# Designing a minibinder against a WYL domain-containing protein

The target is a WYL domain-containing protein from Nitrospirota, possibly a single domain of it.

Target sequence: MVTSYDIWQVVTNAIQETKIVMLSYRKQNGEIVSHQVVPIDILVRMRTDGRRVEYLFGHRLDFPFRERGGRTERSFLLEKILAIRATEHRFHPTEYVDLTSTQPRWFIPRKWAEQIKKVA

Starting binder, 68 residues: MTLKEFIEKYRKLMSPEIYNLLKKALKDNADYYIMDDGNGDVIWKGKLYQIEVKDGKVKVTEDDFYIQ

Modelled complex:
């Protein structure tokens, strides 16, 4: 069982290095699945009952079009992530976020705007 | 529990508006995490819907999920 601290470290490094992650996840029906995910951020919320919940927000790359309803955005509750690792495969941030305007307010720091700067 | 199980279990405690919201979210394959006591989250179309069963009713509190 991976810890929340370990997930934060893997996701932070993968975001900064633009690496796709592979994760194993326990769905609410009990099924264990594995996905390739483009990590975008970790979103933290306080529930009305006082619980802190943390979601990995990203794009899932490997499910059939019909199941995703034409969208790839998925949110993974960190406590349901059983394992996660960065792969050697990279992604290009501009395929997933608009970096040409005011910088998005990321929770996890990254230098994507600088990394994609064109060489003239 | 799954969102389908939640809807089936608590259908009679839902307003028509809440029932319709959750049915559409289920059909649209929304992400969710729902505990066995009925407290949970449904994440759909950029919103976080905090669900609880309180005072004999299903209550839903809406919040923005992501600001990008």
């Amino acid at each position: 069982m991976v810890t929340s601290y370990d997930i934060w470290q893997v996701v932070t490094n993968a975001i900064q290095e633009t690496k796709i992650v592979m994760l194993s996840y326990r769905k609410q029906n009990g099924e264990i699945v594995s996905h390739q995910v483009v990590p975008i951020d970790i979103l933290v919320r306080m529930r009305t009952d006082g619980r802190r919940v943390e979601y990995l927000f990203g794009h899932r790359l490997d499910f059939p079009f019909r199941e995703r309803g034409g969208r790839t955005e998925r949110s993974f509750l960190l406590e349901k992530i059983l394992a996660i690792r960065a792969t050697e495969h990279r992604f290009h941030p501009t395929e997933y976020v608009d970096l040409t305007s005011t910088q998005p307010r990321w929770f996890i720091p990254r230098k994507w705007a600088e990394q994609i700067k064109k060489v003239a | 529990m799954t969102l389908k199980e939640f809807i089936e279990k608590y259908r009679k405690l839902m307003s028509p508006e809440i029932y319709n919201l959750l049915k559409k979210a289920l059909k649209d394959n929304a992400d969710y995490y729902i505990m066995d006591d009925g407290n949970g989250d449904v994440i759909w179309k950029g919103k976080l819907y905090q669900i609880e069963v309180k005072d004999g009713k299903v209550k839903v509190t809406e919040d923005d999920f992501y600001i990008q």

The site consists mostly of strands and loops. It combines basic target residues, including R45, R47, R51, R74 and K80, with the hydrophobic surfaces of L43, Y55, F57 and L77. All structures and outcomes here are computed predictions, not measurements.

Each mutant is made from, and compared with, the best design so far, called the incumbent. Replacements always refer to the binder.

## The strand face and its edges

Put simply, D41W/I43A/Q50F is predicted to make this binder stick far less tightly. In the incumbent, binder D41 forms a salt bridge with target R47 and a hydrogen bond with target Y55. Binder I43 rests against target Y55 and S75, and binder Q50 hydrogen-bonds to the backbone of target T48. The mutant has no reliable pose. Lost charge, lost packing and added aromatic bulk could each contribute.

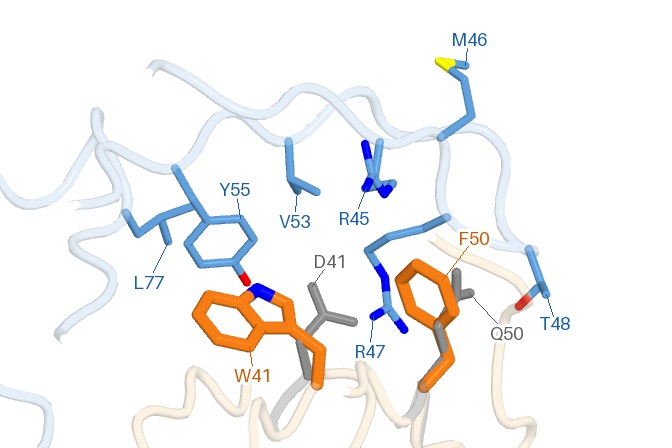
D41W and Q50F are overlaid on the earlier pose near target R47, T48 and Y55, with old side chains gray, new ones orange and target residues blue. Throughout, dashed lines are the polar contacts of just the one model drawn; a bond that most other predictions lack is treated as absent in the text.

What N29E/L48F does to predicted binding is improve it. Binder L48 lies against target R45, while the larger phenylalanine also reaches target L43 and Y55. Binder position 29 only grazes target R68 and R74, before and after. The wider packing may outweigh the loss of backbone hydrogen bonds to target R45 and R47 and of binder D31's salt bridge, but neither replacement is tested alone. This mutant becomes the incumbent.

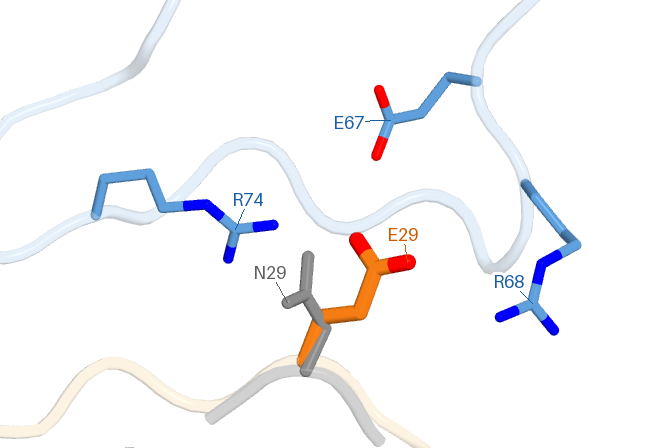
N29E is shown beside target E67, R68 and R74.

Change: E29D/D31E/Y66L. Predicted effect on the binder's hold: far looser. In the incumbent, binder D31 sits against target R74 and hydrogen-bonds to the backbone of target S75, while binder Y66 hydrogen-bonds to target D41 and touches target P104. The mutant cannot be placed with confidence. Both acid swaps preserve charge, so altered reach or the missing tyrosine ring and hydroxyl may be responsible.

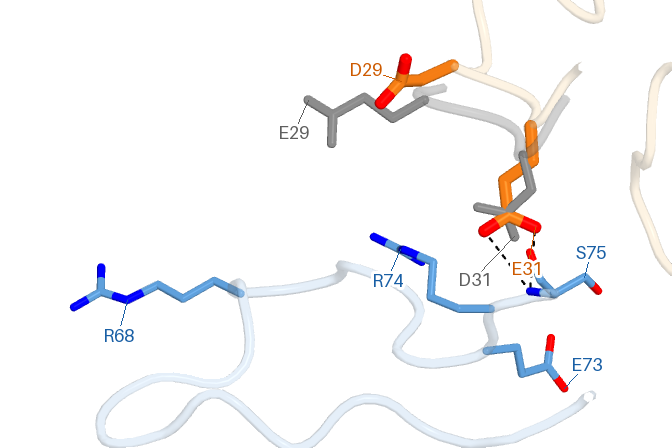
D31E and E29D appear with target R68, E73, R74 and S75.

Introduce M1S and what you get is an improvement in predicted binding. Either residue makes a backbone hydrogen bond to target Q28, so the local contact does not explain the gain. Elsewhere, binder D31 recovers its salt bridge to target R74, binder D37 pairs with target R51, and binder M35 meets target R47, suggesting a subtle change in seating. S1 is carried forward.

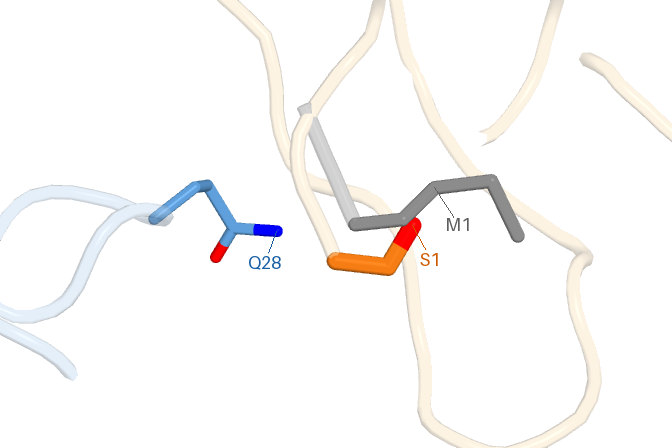
M1S is shown next to target Q28.

## Around the target's arginines

D28Q/D31N/D41A makes the modelled binder stick far less tightly. The incumbent's D28, D31 and D41 form salt bridges with target R71, R74 and R47, respectively. Amides can still hydrogen-bond but carry no charge, and alanine's side chain offers neither property. No dependable pose emerges, which is consistent with this basic surface needing acidic partners, though it does not tell us which acid matters most.

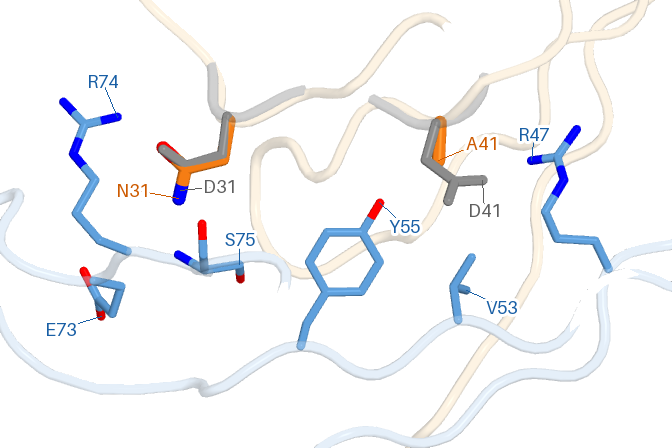
D31N and D41A are overlaid on the earlier pose near target R47, Y55, R74 and S75.

What G40D/K45W/Q50W does to predicted binding is reduce it sharply. Binder G40 makes a backbone hydrogen bond to target R47, binder Q50 lies along that arginine, and binder K45 only brushes target R71. The mutant's placement is uncertain. A side chain in place of glycine, or a bulky indole at position 50, could crowd this stretch of the target.

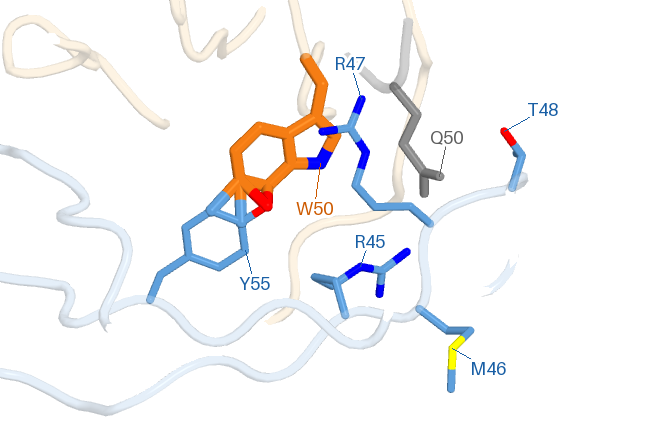
Q50W appears with target R45, M46, R47, T48 and Y55.

Change: M35A. Predicted effect on the hold: far looser. Binder M35 packs against target R47 and R51, and the alanine mutant has no trustworthy pose. Arginine has a hydrocarbon stem beneath its charged tip, and a flexible methionine can lie along it. Alanine is probably too short to do so.

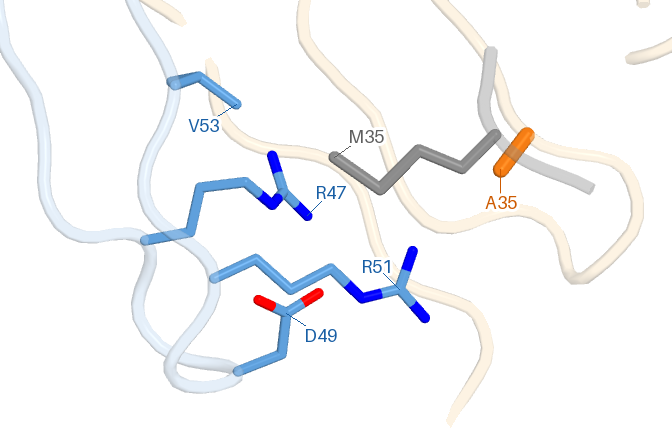
M35A is overlaid on the earlier pose beside target R47, D49, R51 and V53.

Introduce Y33D/F48L/I67P and predicted binding improves. Binder Y33 packs against target Q28, L77 and K80, whereas aspartate keeps the L77 contact and forms salt bridges with target R47 and K80. Binder position 48 returns to leucine, touching only target R45, and binder P67 makes no lasting contact. Binder N39 also engages target T48 and D49, although binder D37 loses its salt bridge. The new charge pairs are a plausible cause, but Y33D is not isolated. All three replacements enter the incumbent.

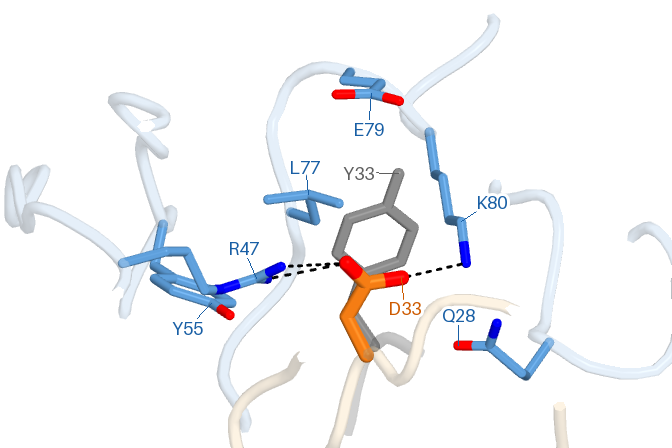
Y33D is shown among target Q28, R47, L77, E79 and K80.

Put simply, D33E/K45R is expected to make the binder stick far less tightly. Binder E33 keeps the salt bridge to target K80 and hydrogen-bonds to target Y25 and Q28, but no longer pairs with target R47. Binder S1 also loses its backbone bond to target Q28. Since binder position 45 has no steady contact in either form, glutamate's extra length is the likelier cause.

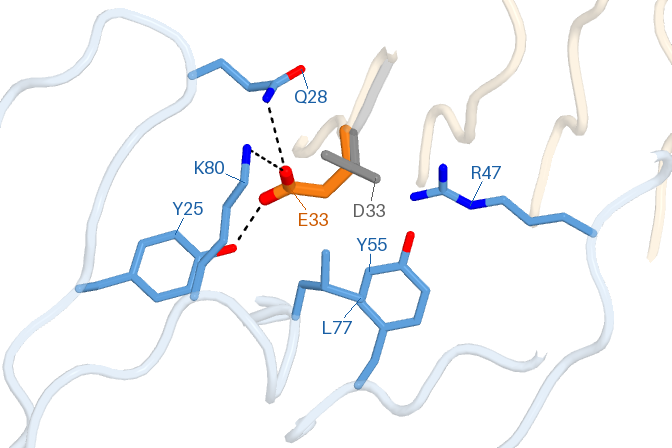
D33E appears with target Y25, Q28, R47, L77 and K80.

## The binder's second helix and C-terminal loop

What P16K does to predicted binding is essentially nothing. Position 16 lies in the binder's second helix, where neither proline nor lysine makes a lasting contact with the target. That probably explains why so large a chemical change is tolerated. The incumbent keeps P16.

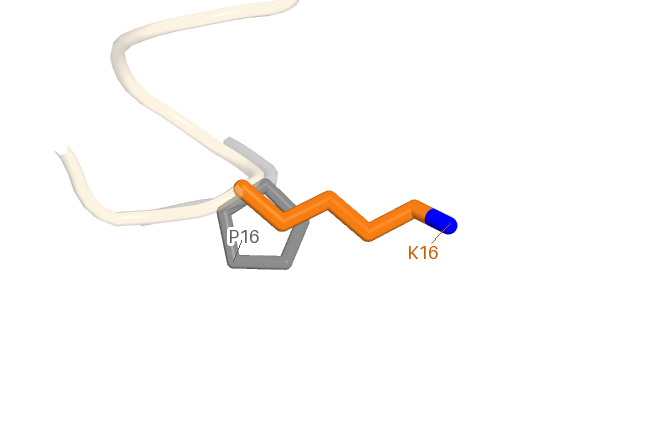
P16K is shown with no target residue close enough to draw.

Change: F65N/Q68L. Predicted effect on the hold: far looser. Binder F65 nestles against target L43, R45, Y55 and S75, while binder Q68 has no steady partner. The mutant yields no reliable pose. A small polar amide is a poor substitute for a ring on this surface, so F65N is the stronger suspect, though it is not tested alone.

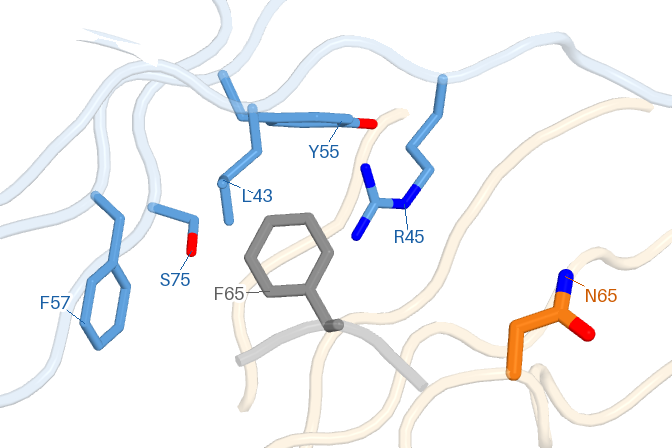
F65N is overlaid on the earlier pose against target L43, R45, Y55, F57 and S75.

## The strands facing target R47 and its neighbors

Introduce M35F and what you get is a decline in predicted binding. In this incumbent, binder M35 touches target R51, and phenylalanine extends that to target R47, V53 and L77. However, binder D33 loses its salt bridge to target R47, and binder T2 and E29 lose contacts too. The rigid ring may gain its packing at the expense of more useful interactions nearby.

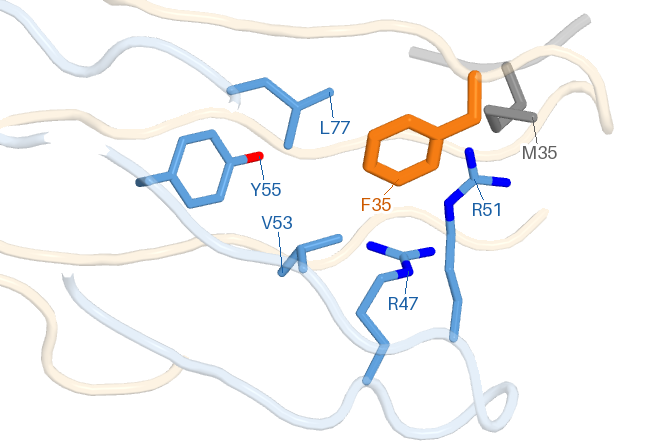
M35F appears with target R47, R51, V53, Y55 and L77.

D33E/D41E makes the modelled binder stick far less tightly. Binder E33 pairs with target R47 and R51, but gives up target K80 and approaches the like charge of target E79. Binder E41 retains its salt bridge and hydrogen bond, yet stops packing on target Y55. In neither mutant containing E33 does that residue bridge target R47 and K80 together, which suggests that length matters as well as charge.

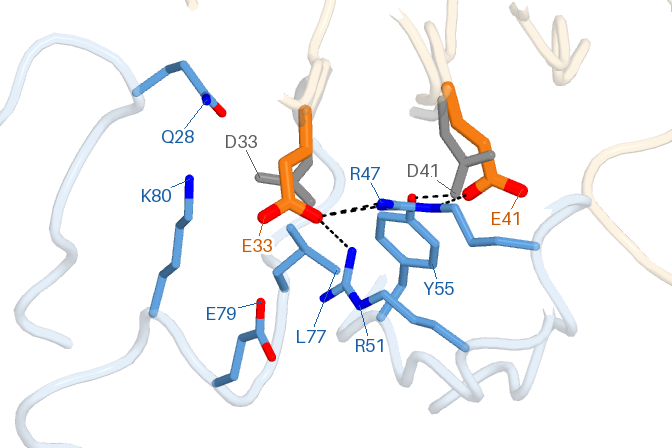
D33E and D41E are shown among target R47, R51, Y55, E79 and K80.

What D33W/Q50L does to predicted binding is reduce it greatly. Tryptophan cannot reproduce binder D33's salt bridges, and leucine lacks the amide of binder Q50, which hydrogen-bonds to the backbone of target M46. No pose is convincing. Earlier incumbents accommodate tyrosine at position 33, so an aromatic ring there is not in itself a sufficient explanation.

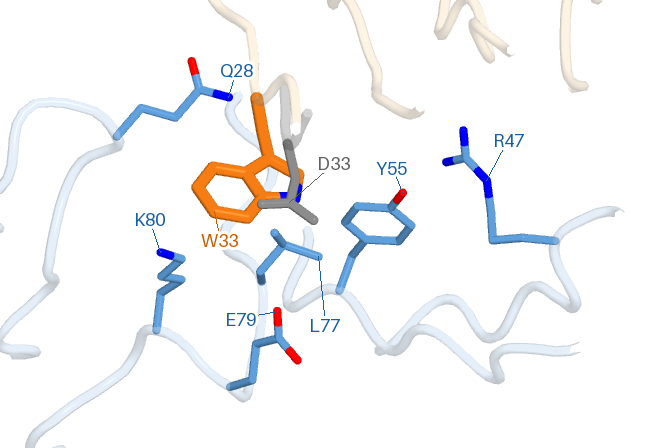
D33W appears with target Q28, R47, L77 and K80.

Change: D33V/I43N/L48M. Predicted effect on the hold: far looser. Valine removes the charge facing target R47 and K80, asparagine puts a polar group where isoleucine covers target Y55, and methionine alters the side chain lying on target R45. Without a dependable pose or single replacements, these possible costs cannot be separated.

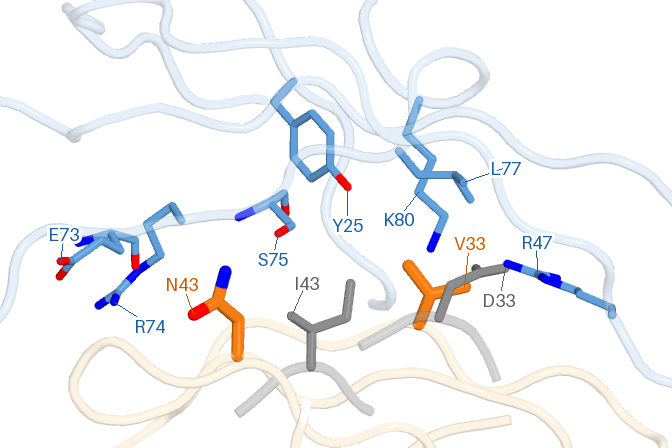
D33V and I43N are shown with target R47, S75, L77 and K80.

Introduce N39K/I51F/D64P and predicted binding falls steeply. Binder N39 hydrogen-bonds to target T48, which lysine only grazes, and binder position 51 loses its faint contact with the same residue. Binder D64's backbone hydrogen bond to target R45 also disappears. Proline restricts the backbone and has no amide hydrogen, so it may disturb this strand. The binder adopts a different pose, however, so any of these losses could be a consequence of the move.

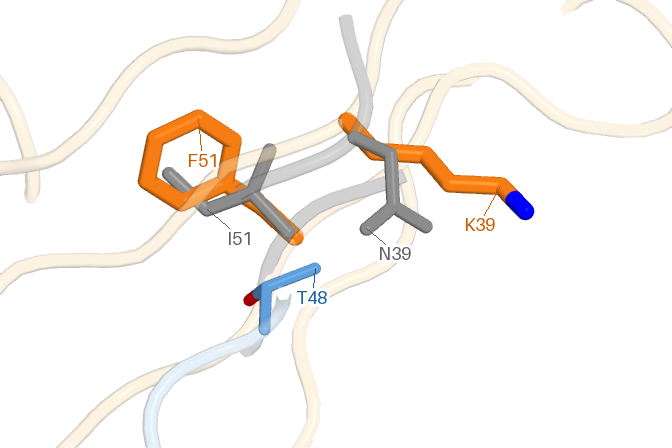
N39K and I51F appear near target T48, with the old binder overlaid on the new pose.

Put simply, M35A, now made in the incumbent carrying D33, is predicted to make the binder stick less tightly. Alanine scarcely reaches target R51, where methionine packs, and binder Q50 loses its contacts with target M46 and T48. A new salt bridge from binder D63 to target R45 apparently does not compensate. The penalty is milder than before, perhaps because binder D33 now helps hold target R47.

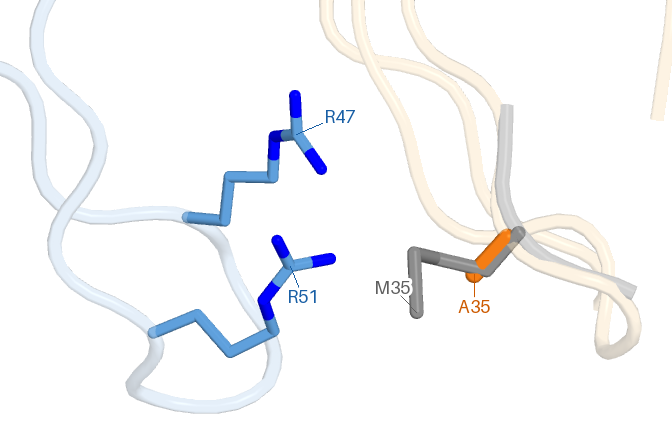
M35A is shown beside target R47 and R51.

## The interface as a whole

The best design carries M1S/N29E/Y33D/I67P, with position 48 back at its original leucine. Its predicted binding is far better than that of the starting design, and its interface is modelled with confidence.

Final sequence: STLKEFIEKYRKLMSPEIYNLLKKALKDEADYDIMDDGNGDVIWKGKLYQIEVKDGKVKVTEDDFYPQ

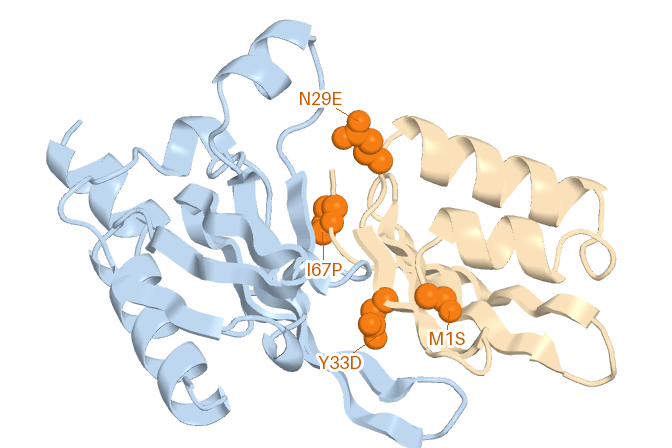
The final complex shows the target in pale blue and the binder in pale orange, with side chains that differ from the start as orange spheres.

The predictions favor acids of suitable length facing the target's basic residues. Binder E29 and D31 pair with target R74, binder D33 bridges target R47 and K80, and binder D41 joins target R47 and Y55. Aspartate appears preferable at 31, 33 and 41, although that evidence comes from combined replacements.

They also favor nonpolar packing between these charges. The clearest case is methionine at binder position 35, against target R51, where both alanine and phenylalanine do worse. Binder I43, L48, F65 and Y66 cover the patch around target L43, R45, Y55 and F57, and both leucine and phenylalanine at 48 occur in improved designs. At the edges, polar binder N39, Q50 and E52 hydrogen-bond around target M46 and T48, while backbone bonds engage target Q28 and R45.

The predictions argue against neutralizing or lengthening the interface aspartates, shrinking the hydrophobic side chains or making them polar, and trading binder Q50 for a hydrophobic residue. Added contacts deserve caution whenever they cost an existing salt bridge to target R47 or K80.